The target is the ribosomal silencing factor RsfS from Chloroflexota: MNLSPDTRRERRRSLEPAKLAHLIVDLLEEHLAVEIVMLDLREITPLADFFVICTAESNRQTRMLQEIIAEELKKEHNTRPLSTEGEPASGWVLLDYNTVVVHIFSKETRAFYRLEELWKEAPVVLKIQ

The starting binder is a nanobody, numbered sequentially along its chain: QVQLQESGGGLVQAGGSLRLSCAASGISISRSVLAWYRQTPGKQRERIAIILPRGIAGYVDSVKGRFTISRDDAKNTMYLQMNSLIPEDTAVYYCNLLDPYSEEIEPFWGRGTQVTVSS

This is the structural model for those sequences.
Amino acid sequence: MNLSPDTRRERRRSLEPAKLAHLIVDLLEEHLAVEIVMLDLREITPLADFFVICTAESNRQTRMLQEIIAEELKKEHNTRPLSTEGEPASGWVLLDYNTVVVHIFSKETRAFYRLEELWKEAPVVLKIQ
Amino acid sequence: QVQLQESGGGLVQAGGSLRLSCAASGISISRSVLAWYRQTPGKQRERIAIILPRGIAGYVDSVKGRFTISRDDAKNTMYLQMNSLIPEDTAVYYCNLLDPYSEEIEPFWGRGTQVTVSS
């Protein structure tokens, strides 16, 4: 870890895509999201490196997960999303961090879309619960 | 009122191509998740392709490599380019829009367009 040329000047550090995805998985698991899946898209599309897909059990949990991810990435890693789409009540919230796209589903919407079936060729890096 | 209108269906010889369009009104598609479904008589409607707001697309195996979903947010229209058609692709094709900001949790559906592939 290199120090800045001026110890009082903070150097920005961005996370490597896989490390960013794993950090997000850890935050989701810590805050009790279920059915967490990380997919490797690097051989599938140039538009993103990983999907992180999970299920939240309530609209309140969905909102909490969105806020915790955004706060942690901004505060600790100076990382903001390209976009955030959706409200918790819609059943599908998408957090687009460019190299990592996070999908927070309600149980019902997860079952309806079965999103991961559209990327079956993508390696599953991890699956929790 | 949100409305989705498919067009571009028709009769085509096996090996041929068609391009389907889905024009949306009453909502901007720019922040929506969009999909194409198809249905043959007596079977459940099946999703064949999805496209996210930033253009990341996914496909079921039966169409992968042959079909391309795309979106033109400026024209408020989604497309399905269908190449190398086979008779098994014969179906009614529906567009589907999930509005992530709607108070309704159900997606919007088009009325469908028939595609018939002759052997």

The site spans the target's strand residues Phe51, Trp92 and Leu94, helical Phe112, Tyr113 and Leu118, and loop residues Leu47 and Trp119. The target's Glu85 to Ser90 stretch and Asp96 add polar groups. Every structure and binding effect here is computed rather than measured.

The first mutant is A57M+D99Y. The binder's Ala57 in CDR2 grazes target Trp119, and its Asp99 in CDR3 grazes target Ser90. The mutant is predicted to engage the target about as tightly as the starting design, which remains the current lead. Met57 makes a backbone hydrogen bond to target Trp119, and Tyr99 only brushes target Gly86. The binder's Pro100 loses its bond to target Ser90, so gains and losses may cancel.

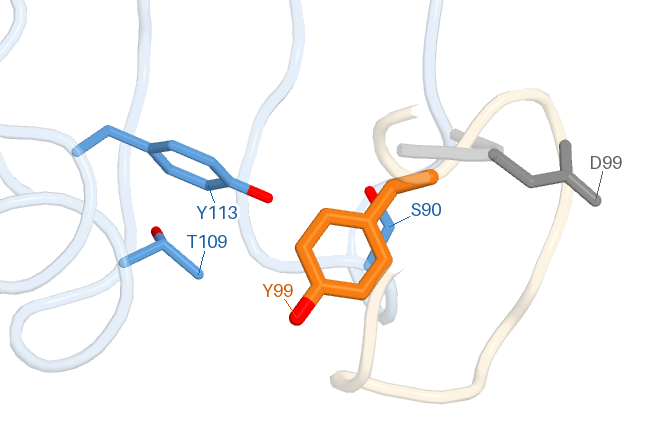
D99Y near target Ser90, Thr109 and Tyr113, with the old side chain gray, the new one orange and target residues blue. Each close-up shows one of several predicted models, with close polar atoms joined by dashes; a bond that most other predictions lack is treated as absent in the text.

R54G+I56Q alters CDR2. Binder Arg54 forms a salt bridge with target Asp96, packs against Leu82 and hydrogen-bonds to the Leu47 and Asn98 backbones. Binder Ile56 rests on target Leu47 and Phe51. Predicted binding strength is lower than for the current lead. Gly54 gives up nearly all of the arginine's contacts, while Gln56 puts a polar amide against the same hydrophobic pair. Either could account for the drop.

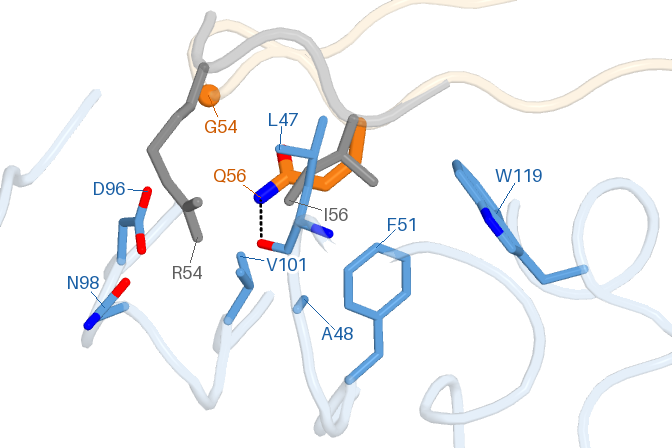
R54G+I56Q with target Leu47, Phe51, Asp96 and Asn98.

I56L+G58I replaces the same Ile56 along with binder Gly58, which lightly touches target Leu118 and Trp119. Judged against the current lead, the pair confers greatly diminished binding in the prediction. No reliable pose emerges, so contacts cannot explain the result. Crowding where glycine used to sit is one possibility.

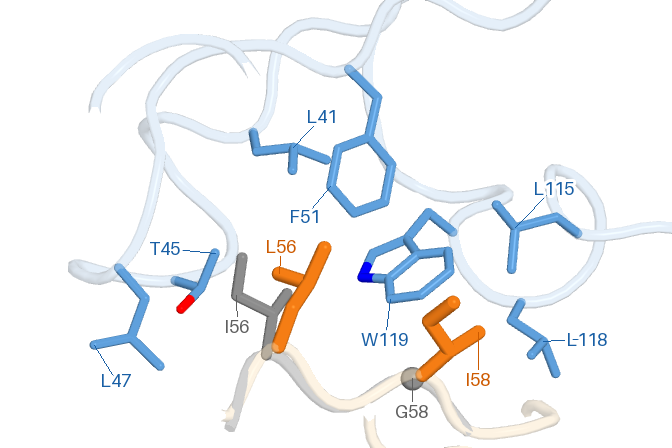
I56L+G58I overlaid on the current lead's pose, near target Leu47, Phe51, Leu118 and Trp119.

G58L+Y101N changes Gly58 together with CDR3 Tyr101, which hydrogen-bonds to target Glu85 and the Gly86 backbone and lies against Gly86 and Glu87. Introducing these replacements sharply decreases predicted affinity. Leu58 packs against target Leu118 and Trp119, but binder Ile50 loses target Trp119 and binder Leu52 loses target Phe51. Asn101 keeps only the Gly86 bond. The added bulk may displace CDR2 while the missing ring weakens CDR3's hold.

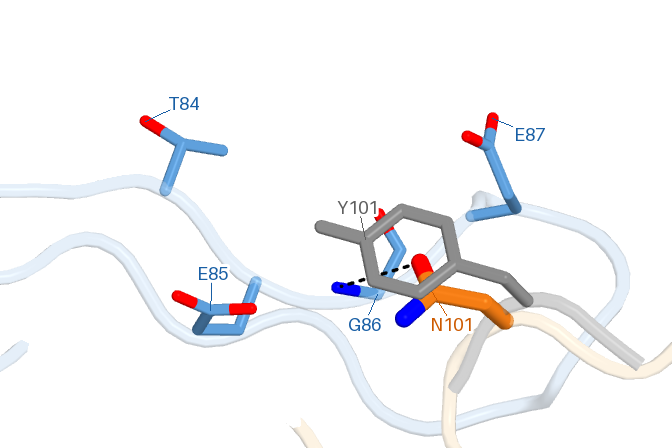
Y101N beside target Glu85, Gly86 and Glu87.

R54P+P100R replaces the salt-bridging Arg54 and CDR3 Pro100, which rests on target Gly86 and bonds through its backbone to Glu87 and Ser90. Under this mutant, the modelled interaction is strongly disfavoured. Arg100 keeps those bonds and packs against target Glu85 and Trp92, while binder Arg31 loses its salt bridge to that glutamate. Pro54 reaches only target Leu94. Lost polar pairings and proline's backbone constraint may both contribute.

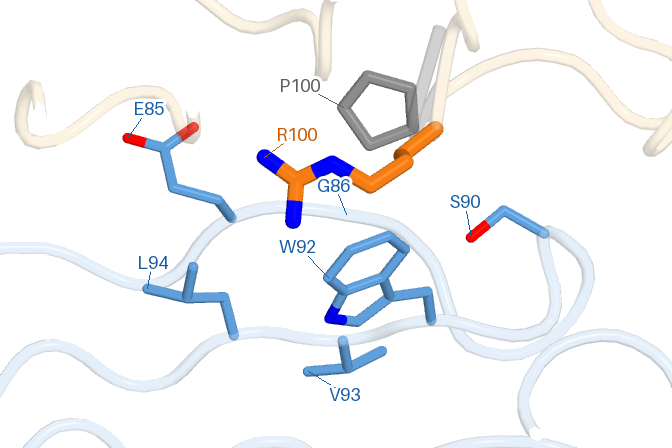
P100R with target Glu85, Gly86, Ser90 and Trp92.

E104G+P107Q lies in CDR3, where Glu104 has no stable target contact and Pro107 rests on target Phe112. The mutant is predicted to engage the target more tightly and becomes the current lead. Gly104 makes a backbone hydrogen bond with target Ala89, and Gln107 stays on Phe112. Binder Ile105 now meets target Thr109 and Phe112, and binder Tyr59 bonds to the target's Leu118 backbone. A more flexible loop may settle closer, though neither replacement is tested alone.

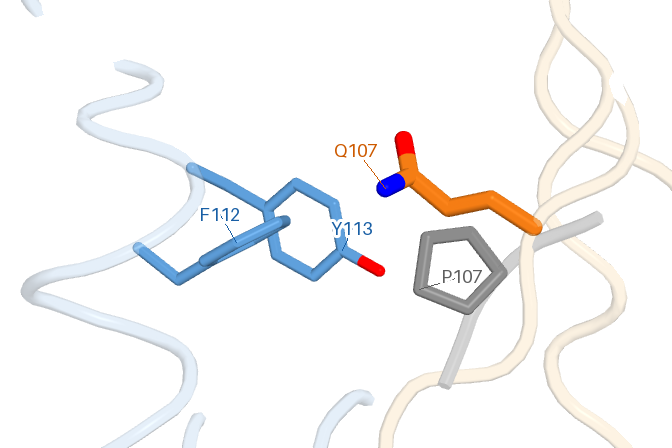
P107Q next to target Phe112 and Tyr113.

L98G removes a CDR3 side chain that packs against target Trp92 and Tyr113. Predicted binding strength is higher, making this the current lead. Gly98 hardly reaches Tyr113, but binder Ile50 gains packing there. Binder Ile105 trades target Phe112 for Trp92 and a backbone hydrogen bond with Ser90. The leucine probably occupied space that lets its neighbours fit better once vacated.

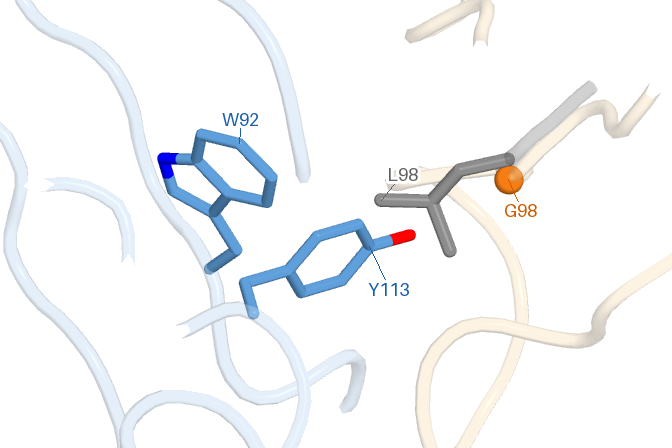
L98G beside target Trp92 and Tyr113.

R54S+G104P replaces Arg54, still paired with target Asp96, and Gly104, bonded to target Ala89. Judged against the current lead, it confers no clear change in predicted binding and is not kept. Ser54 loses the salt bridge, and Pro104 loses the backbone bond. New packing of binder Ile56 on target Trp119 and binder Glu103 on target Ala89 may compensate. Arg54 thus appears dispensable in at least this setting.

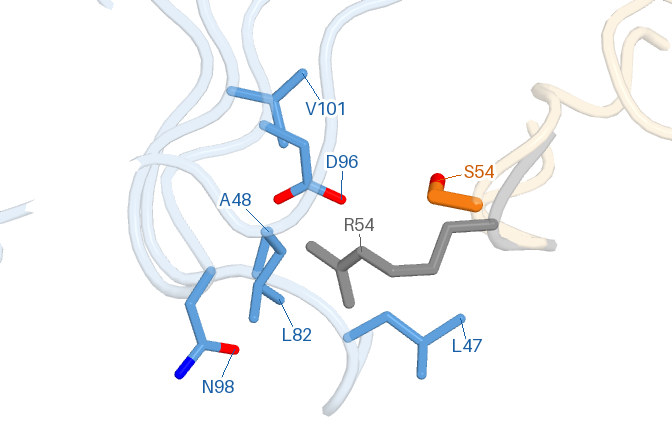
R54S with target Leu47, Leu82, Asp96 and Asn98.

The next mutant is V33D+A57N+G98M+Q107I. In the binder, CDR1 Val33 rests on target Trp92, and Ala57 now bonds through its backbone to target Trp119. Gly98 grazes target Tyr113, while Gln107 hydrogen-bonds to that tyrosine and packs against Phe112. Introducing the set greatly decreases computed affinity. Asp33 bonds to target Tyr113, Met98 packs against it, and Ile107 keeps only Phe112. Asn57 retains its backbone bond, but binder Tyr59 loses target Leu118. Burying a charge among aromatics and refilling position 98 are plausible costs, though neither is isolated.

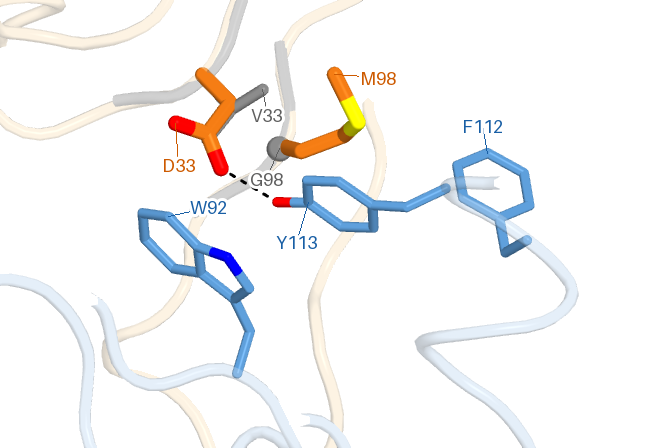
V33D and G98M among target Trp92, Phe112 and Tyr113.

V33S+R54N+G58W+Y101K spans all three CDRs, replacing the binder residues that face target Trp92, Asp96, Leu118 and Glu85, respectively. Under this mutant, the predicted interaction is heavily disfavoured. The binder docks differently: Ser33 meets target Leu47, Asn54 bonds to the target's Tyr113 backbone, and Trp58 lies by target Glu85, Leu94 and Asp96. Lys101 finds no lasting partner. The original fit probably cannot absorb these changes together.

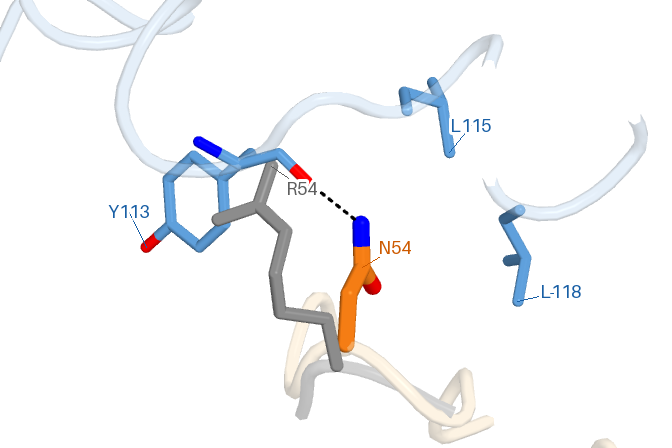
R54N near target Tyr113, Leu115 and Leu118, with the earlier binder overlaid on the mutant's pose.

A57F+P100A replaces Ala57, bonded to target Trp119, and Pro100, resting on target Gly86. The mutant is expected to engage the target far less tightly than the current lead. Ala100 preserves its backbone bonds but loses the Gly86 packing. Phe57 contacts target Leu47 instead of Trp119, while binder Ile50, Tyr59 and Lys64 lose target Trp119, Leu118 and Glu121, respectively. This suggests that the ring disturbs that edge of the interface.

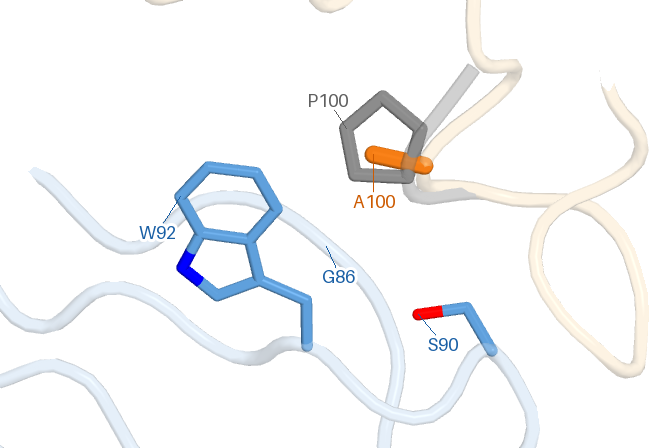
P100A with target Gly86, Ser90 and Trp92.

In R31P+G55A+G58S+Y101F, binder Arg31, Gly55 and Gly58 start with only light contacts, to target Glu85, Leu47 and the Leu118/Trp119 pair, respectively. Binder Tyr101 hydrogen-bonds to target Glu85 and Gly86. Predicted binding strength is much lower than for the current lead. With no trustworthy pose, the cause is unresolved. Losing the tyrosine hydroxyl or restricting the loop backbones could each matter.

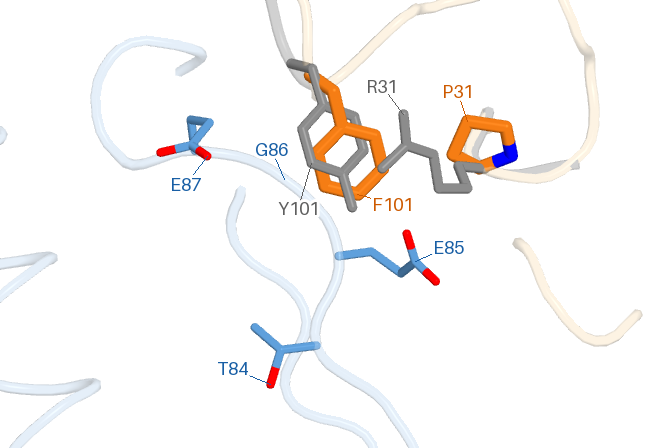
R31P and Y101F overlaid on the current lead's pose, near target Glu85, Gly86 and Glu87.

E103D shortens a CDR3 side chain that skims target Ala89 and Ser90. Judged against the current lead, it confers essentially no change in modelled binding and is set aside. Asp103 keeps the same charge and faint contacts, consistent with a peripheral position.

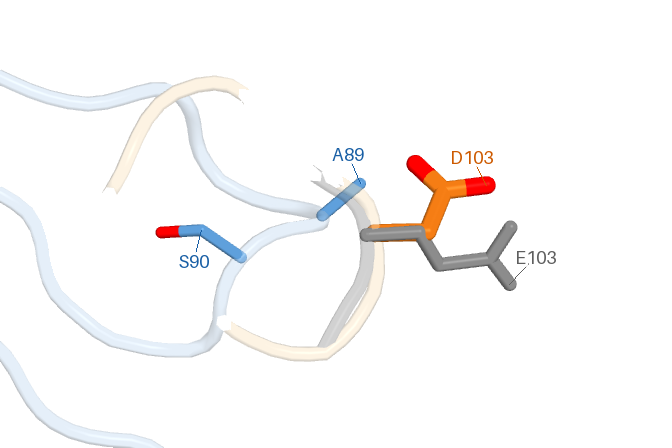
E103D beside target Ala89 and Ser90.

A57I changes only Ala57, whose backbone bonds to target Trp119. Introducing it sharply decreases predicted affinity. That bond disappears, binder Ile50 loses target Trp119, and binder Tyr59 loses its bond to target Leu118. A branched side chain probably disrupts this close backbone approach. Size alone seems insufficient as an explanation, since flexible methionine was tolerated in the starting design alongside D99Y.

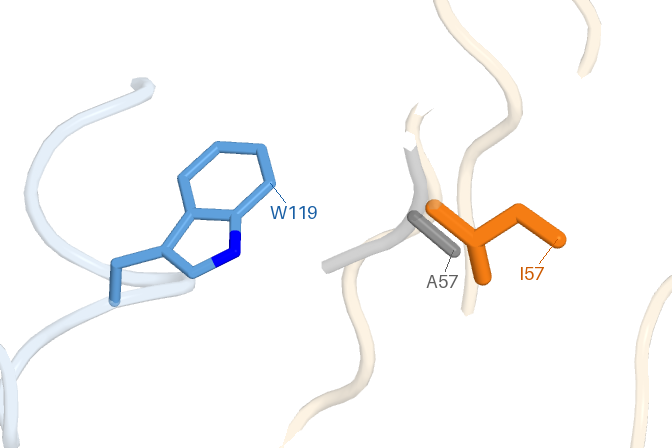
A57I next to target Trp119.

P100L+E103D+I105G+Q107L reworks CDR3. Pro100 rests on target Gly86, and Glu103 skims target Ala89 and Ser90. Ile105 packs against target Ser90, Trp92, Thr109 and Tyr113, while Gln107 contacts target Phe112 and Tyr113. Under this mutant, the predicted interaction is favoured, and it becomes the current lead. Leu100 keeps the backbone bonds and reaches target Trp92 and Leu94. Gly105 retains only its backbone bond with target Ser90, Leu107 stays on target Phe112, and Asp103 remains marginal. Leu100 may take over the hydrophobic role of Ile105, but the gain belongs to the set.

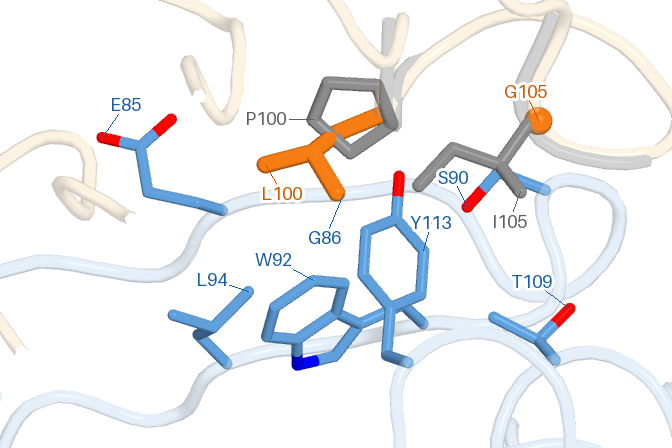
P100L and I105G with target Gly86, Ser90, Trp92, Leu94 and Tyr113.

This last lead is the best overall, with a confidently modelled interface and far better predicted binding than the start. It carries L98G+P100L+E103D+E104G+I105G+P107L: QVQLQESGGGLVQAGGSLRLSCAASGISISRSVLAWYRQTPGKQRERIAIILPRGIAGYVDSVKGRFTISRDDAKNTMYLQMNSLIPEDTAVYYCNLGDLYSDGGELFWGRGTQVTVSS

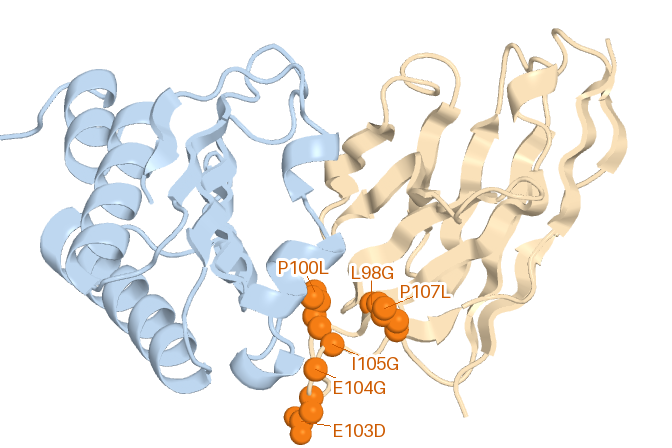
The final complex, with the target pale blue, the binder pale orange and side chains that differ from the start as orange spheres.

The predictions favour hydrophobic coverage of the target's Phe51, Trp92, Leu94, Phe112, Tyr113 and Leu118, supplied by binder Val33, Ile50, Leu52, Ile56, Leu100 and Leu107. They also favour room at binder position 98 and a CDR3 whose backbone bonds to target Glu87, Ala89 and Ser90, here through Leu100, Gly104 and Gly105. Binder Arg47 and Tyr59 hold the target's backbone at Tyr113, Arg114 and Leu118. Binder Arg54 and Lys64 complement target Asp96 and Glu121, although Arg54 is not always needed.

The predictions argue for keeping alanine at binder position 57, avoiding isoleucine there and probably phenylalanine too. Gly58 and Tyr101 are also safer retained: every mutant changing either fares much worse, though always with other replacements present. Close backbone fit appears to matter more on this surface than added side-chain bulk.